Engineer: The target is the gamma subunit of dissimilatory-type sulfite reductase: MATRTIAGKTVQVNDEGFMTNAAEWTREMAPELAQGEGIAELTPAHWKVIDFCRESASNLDGKSPTLRQITTGTGISTKELFALFPKGPAKKVAKISGLGKPEGCV

The starting nanobody, numbered sequentially along its chain, is: EVQLVESGGGLVQPGGSLTLSCAASGFSVSTAYPAWYRQAPGKKRELVAGVNPGGRTFYMDSVKGRFTISRDNAKNSVYLQMNSLRAEDTAVYYCAAYTEARPGKDYWGQGTLVTVSS

Analyst: All structures and changes in binding here are computed predictions, unconfirmed by measurement.

Engineer: Where does the binder's CDR3 mutant A96S+E100K fall: stronger binder, weaker binder, or no change?

Analyst: A much weaker binder, as predicted. In the starting design, our template, A96 rests against target P44 and E100 forms a salt bridge with target K48. The mutant has no reliable bound pose. Lysine may repel K48, and serine may suit the proline ring poorly, but their effects cannot be separated.

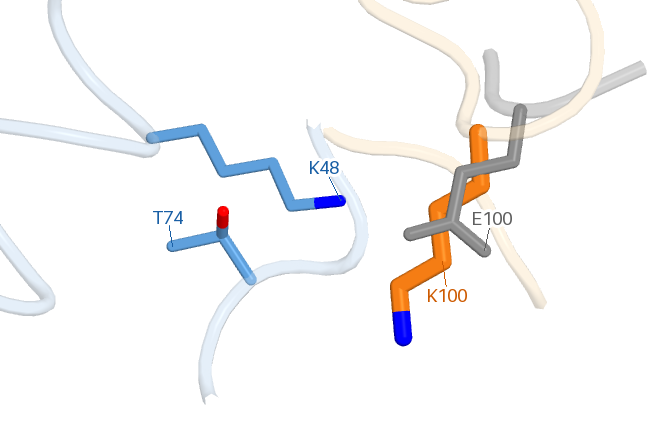
E100K overlaid on the template's pose, with the old side chain gray, the new one orange, and target K48 and T74 blue. Only one of the repeated predictions is pictured each time, with dashes for its possible hydrogen bonds; a bond that most other predictions lack is treated as absent in the text.

Engineer: Does E100S+R102I, also in CDR3, compromise recognition of the target?

Analyst: No, predicted recognition improves, and this mutant becomes the template. S100 only grazes target K48, giving up the salt bridge, and neither arginine nor isoleucine at binder position 102 makes a steady contact. The contacts don't explain the gain, and neither substitution can be credited alone.

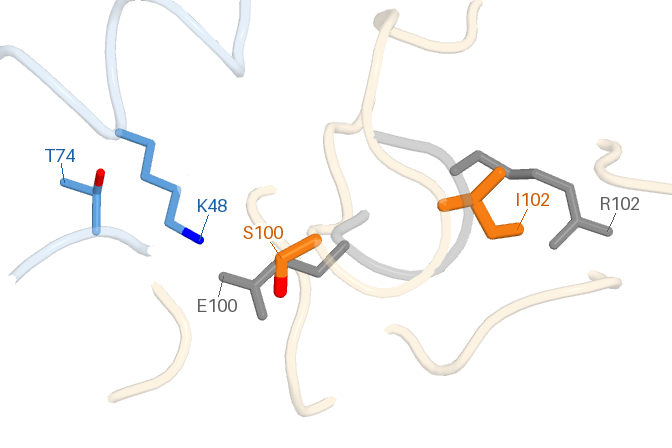
E100S+R102I, shown with target K48 and T74.

Engineer: Is binding diminished in the CDR3 mutant Y98W?

Analyst: Yes, predicted binding is greatly diminished. Y98 lies against target P44, A45, K48, I76 and E80, and hydrogen-bonds to E80. With tryptophan, the binder cannot be placed with confidence. The larger ring may fit this site poorly, and it lacks tyrosine's hydroxyl.

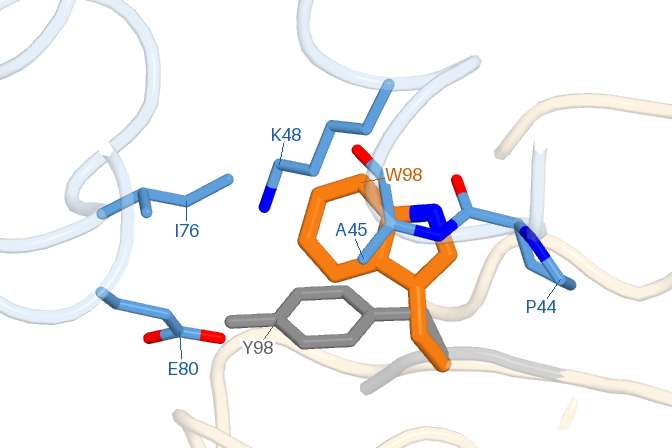
Y98W overlaid on the template's pose, with target P44, A45, K48, I76 and E80.

Engineer: Is A96S+P103R in CDR3 stronger, weaker, or unchanged?

Analyst: Far weaker in the prediction. The template's A96 touches target P44, while its P103 brushes target E80. Arginine could in principle pair with that glutamate, but no convincing complex emerges. Both mutants containing A96S fare badly, which casts suspicion on the serine without isolating it.

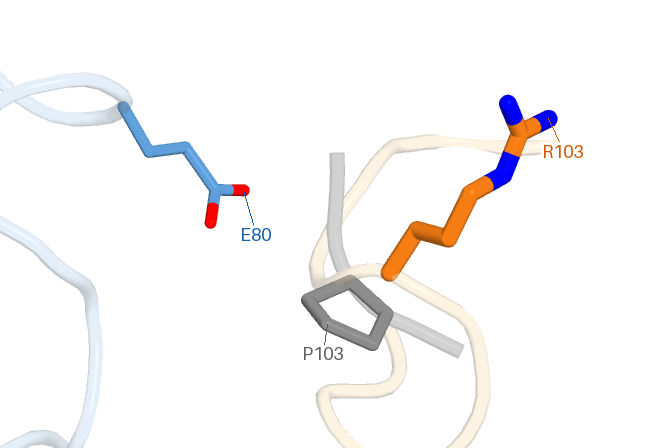
P103R overlaid on the template's pose, with target E80.

Engineer: Does A97P in CDR3 compromise recognition?

Analyst: Yes, modelled recognition is severely compromised. A97 has only a glancing contact with target P44, yet the mutant has no dependable pose. Proline removes a backbone NH and restricts the chain, so it may distort the base of CDR3, between the binder's contact residues A96 and Y98.

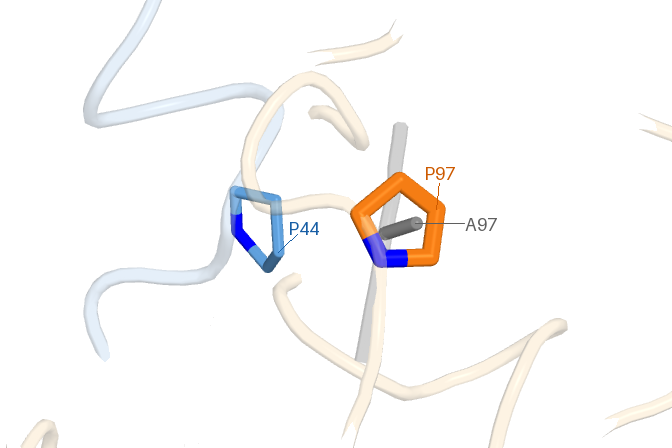
A97P overlaid on the template's pose, with target P44.

Engineer: Is binding diminished with A96L+S100G in CDR3?

Analyst: Yes, it is expected to fall steeply. In the template, A96 meets target P44 and S100 skims target K48; the mutant's placement is uncertain. Leucine could be too bulky beside the proline, and glycine could loosen the loop. Either or both may be responsible.

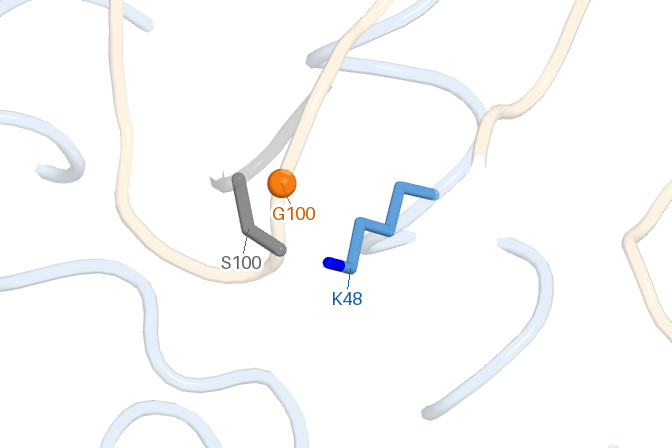
S100G overlaid on the template's pose, with target K48.

Engineer: How would you sort D106I, near the end of CDR3: stronger, weaker, or no change?

Analyst: Much weaker, by prediction. D106 nestles against target T43, P44 and A45, hydrogen-bonding to T43 and the backbone of A45. The mutant yields no trustworthy pose. A target helix begins here, and aspartate suits the exposed backbone NH groups typical of such sites. Isoleucine's side chain cannot accept hydrogen bonds, which probably explains the loss.

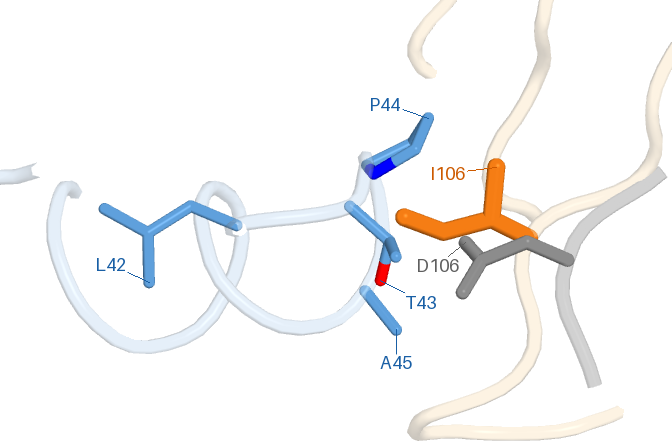
D106I overlaid on the template's pose, with target L42, T43, P44 and A45.

Engineer: Does D106V compromise recognition?

Analyst: Yes, computed recognition suffers badly, and no clear binding arrangement is found. Valine is closer to aspartate in size, but cannot replace its hydrogen bonds to target T43 and A45. That suggests polarity matters here, beyond simply fitting the space.

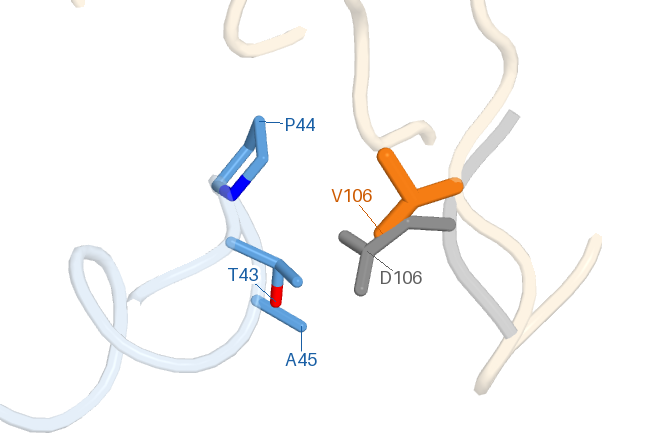
D106V, shown with target T43, P44 and A45.

Engineer: Is binding diminished in the Y98R mutant?

Analyst: Yes, the predicted drop is large. Arginine might seem a natural partner for target E80, but the complex is left unresolved. Tyrosine supplies both a hydrogen bond to E80 and a ring against target P44, A45 and K48. A flexible cation probably reproduces that packing poorly, and may repel K48.

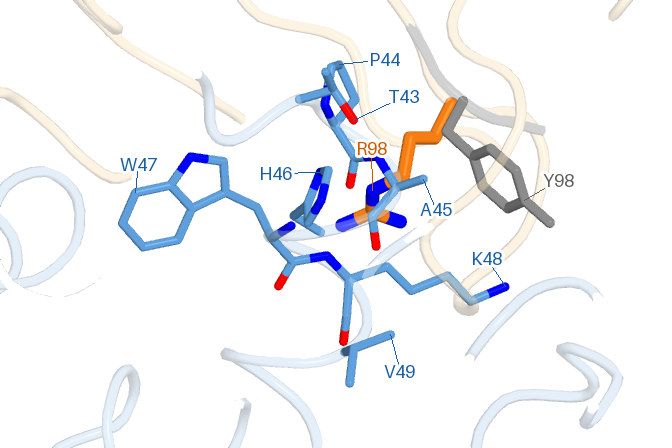
Y98R overlaid on the template's pose, with target residues T43 through V49.

Engineer: Which bin takes D106F: stronger, weaker, or no change?

Analyst: Weaker, by a wide predicted margin. No credible pose replaces the one in which D106 bonds to target T43 and A45. Phenylalanine offers more surface than the branched side chains, but that apparently cannot compensate for losing the carboxylate.

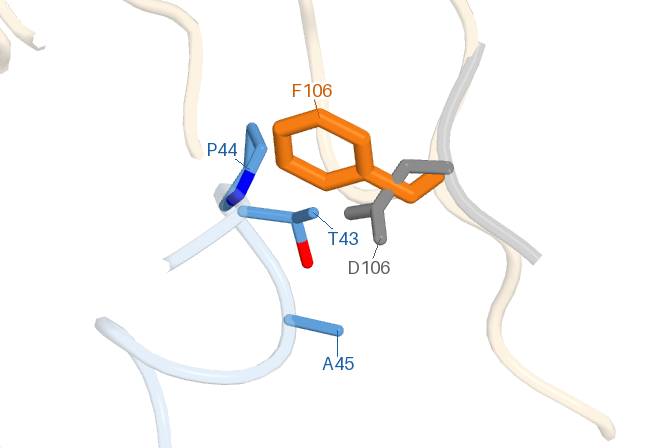
D106F overlaid on the template's pose, with target T43, P44 and A45.

Engineer: Does F58N+G104A, spanning CDR2 and CDR3, compromise recognition?

Analyst: Yes, heavily, according to the prediction. In the template, F58 leans on target R27 and the G104 backbone hydrogen-bonds to target E80. The mutant cannot be positioned reliably. Asparagine removes an aromatic face, while alanine may restrict a backbone shape that glycine allows; the share of each is unknown.

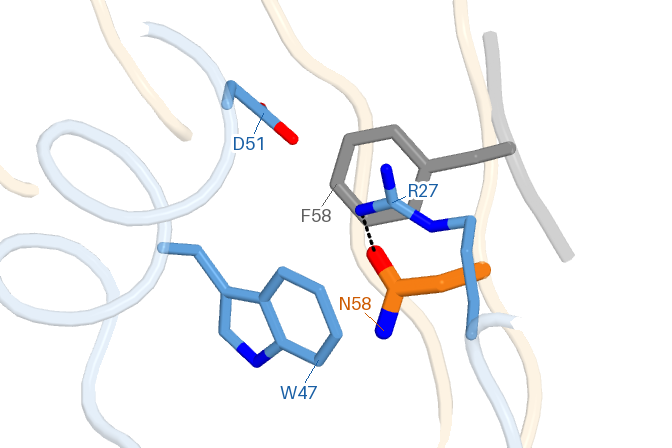
F58N, shown with target R27, W47 and D51.

Engineer: Is binding diminished with S100D in CDR3?

Analyst: No, predicted binding is enhanced, and this becomes the template, retaining R102I. Where serine hardly reaches target K48, aspartate forms a salt bridge with it. Binder Y98 loses its contact with target I76, but the charge pair appears to outweigh that.

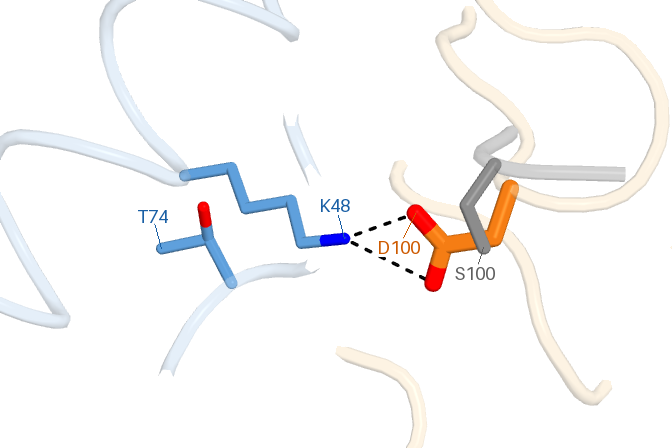
S100D, shown with target K48 and T74.

Engineer: On this template, is D106V stronger, weaker, or unchanged?

Analyst: It is predicted to be far weaker, again without a settled pose. The acid at binder position 100 apparently cannot make up for removing the hydrogen bonds from D106 to target T43 and A45.

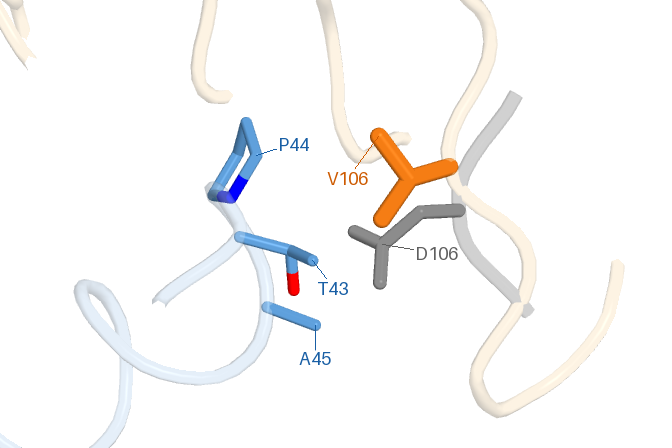
D106V, drawn with target T43, P44 and A45.

Engineer: Does D106H compromise recognition?

Analyst: Yes, modelled recognition falls sharply, and the binder's placement is uncertain. Histidine can form hydrogen bonds, but it is larger than aspartate and lacks the negative charge. Polarity alone therefore seems insufficient beside target T43, P44 and A45.

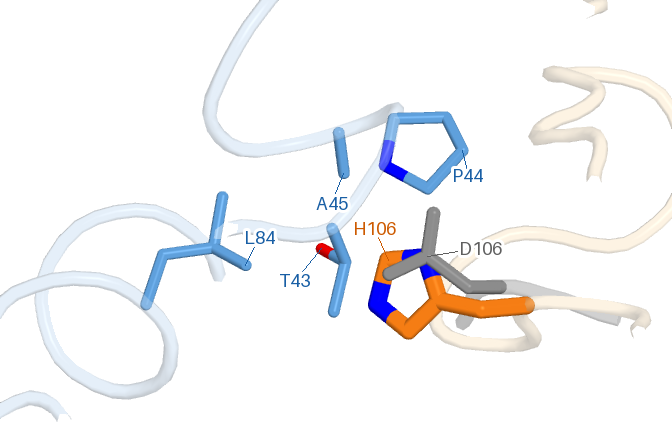
D106H, shown with target T43, P44, A45 and L84.

Engineer: Is binding diminished in the CDR1 mutant Y33F?

Analyst: Yes, greatly so in the prediction. Y33 rests on target K48; phenylalanine keeps that contact and adds target W47, while binder framework residue W108 loses its contact with target E41. Only a hydroxyl is removed, and it has no identified hydrogen bond to the target, so the contacts leave the size of the drop unexplained.

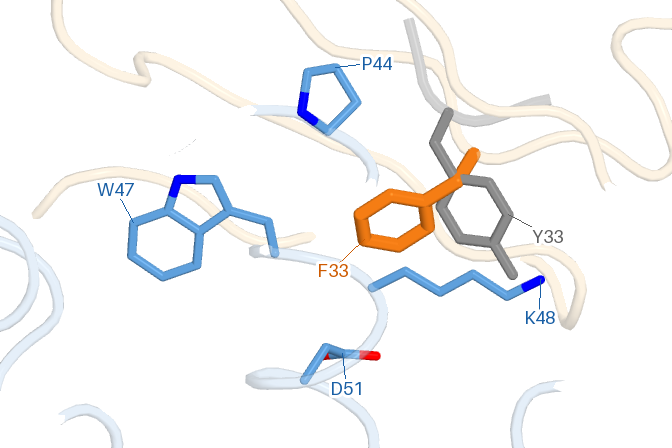
Y33F, shown with target P44, W47, K48 and D51.

Engineer: Where does T31D+D106V belong: stronger, weaker, or no change?

Analyst: Among the much weaker predicted binders, with no reliable pose. T31 in CDR1 has no lasting target contact, whereas D106 bonds to target T43 and A45. Valine alone causes a large loss on this template, so it could account for the result; T31D brings no evident rescue.

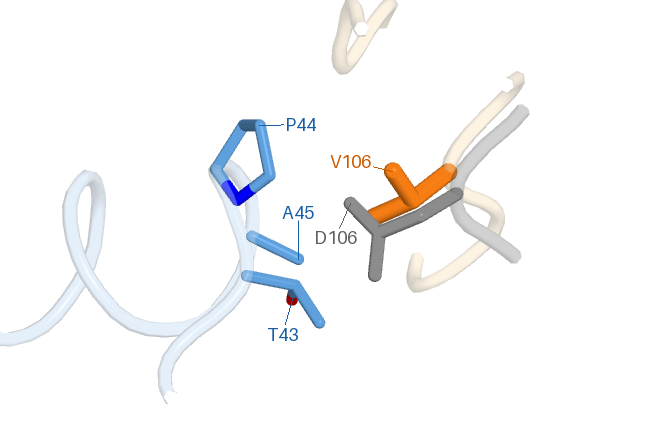
The D106V substitution of T31D+D106V, with target T43, P44 and A45.

Engineer: Does P103K in CDR3 compromise recognition?

Analyst: Yes, predicted recognition is compromised. Like proline, lysine only brushes target E80, forming no salt bridge. Elsewhere, binder Y98 regains target I76, but binder D100 loses its bridge to target K48. Replacing the rigid proline may shift the loop enough to break that pair.

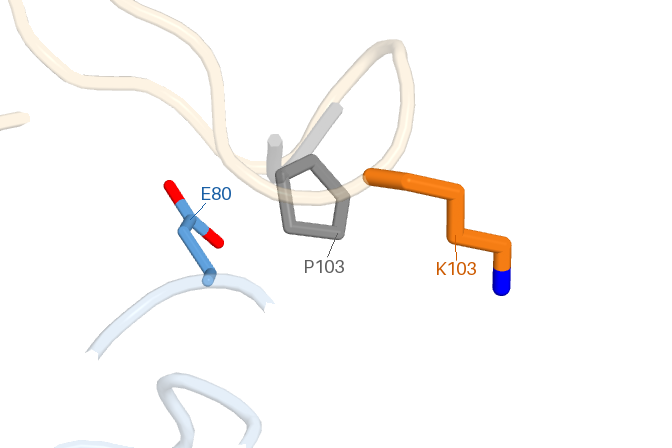
P103K, shown with target E80.

Engineer: Is binding diminished with A101S+D106V in CDR3?

Analyst: Yes, computed binding is much diminished, and no well-defined complex results. Binder A101 has no steady target contact, and serine there apparently does not offset losing the aspartate's bonds to target T43 and A45.

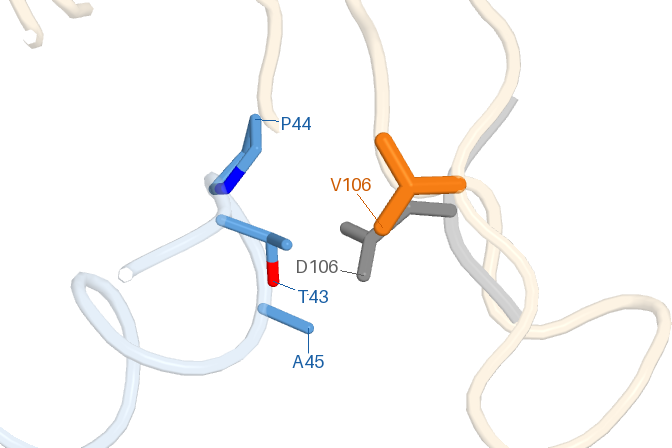
The D106V substitution of A101S+D106V, with target T43, P44 and A45.

Engineer: Is G104E in CDR3 stronger, weaker, or unchanged?

Analyst: Far weaker, as modelled. The backbone hydrogen bond from G104 to target E80 disappears, leaving only a faint contact. The two glutamates may repel each other, or adding a side chain may disturb the turn that presents the backbone.

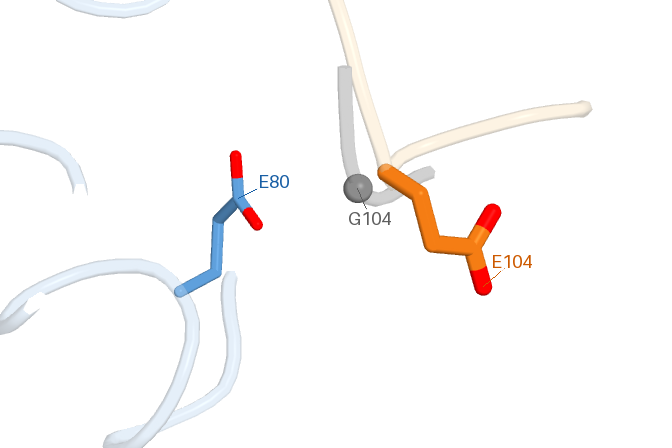
G104E, shown with target E80.

Engineer: Which design comes out best overall?

Analyst: The template carrying E100D+R102I relative to the start, reached through E100S+R102I and then S100D. It is predicted to bind far better than the starting nanobody, with moderate confidence in its interface. Its sequence is: EVQLVESGGGLVQPGGSLTLSCAASGFSVSTAYPAWYRQAPGKKRELVAGVNPGGRTFYMDSVKGRFTISRDNAKNSVYLQMNSLRAEDTAVYYCAAYTDAIPGKDYWGQGTLVTVSS

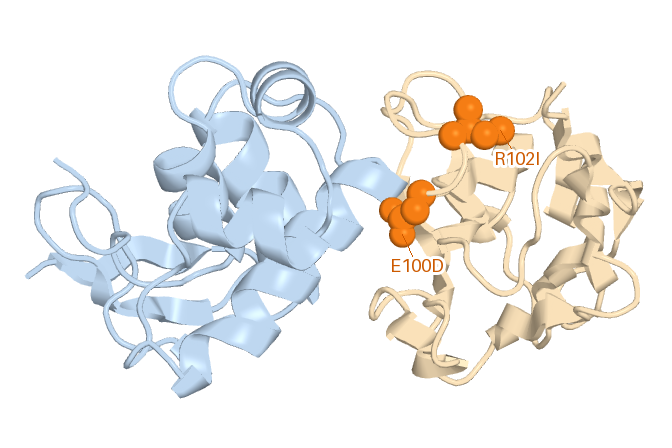
The final complex, with the target pale blue, the binder pale orange, and binder D100 and I102 as orange spheres.

Engineer: What does this target want from a binder?

Analyst: The predictions favor a close fit around target T43, P44 and A45. Binder D106 supplies hydrogen bonds, small A96 meets the proline, and Y98 lies along the helix while bonding to target E80. Glycine at binder position 104 offers its backbone to that same glutamate. At target K48, they favor binder Y33 and an aspartate at position 100, which beats serine but is never compared directly with glutamate. Binder I102 is carried along without an isolated benefit.

The modelled interface also uses binder F58 against target R27, and framework residues that are never varied: Y37 bonds to the backbone of target L42, R45 and W108 engage target E41, L47 meets target W47, and M60 and D61 touch target E28.

The predictions disfavor hydrophobic residues or histidine at binder position 106, tryptophan or arginine at 98, phenylalanine at 33, proline at 97, lysine at 103 and glutamate at 104. They favor keeping both tyrosines, 33 and 98, and the shape of CDR3, with short acidic side chains facing target K48 and the start of its helix.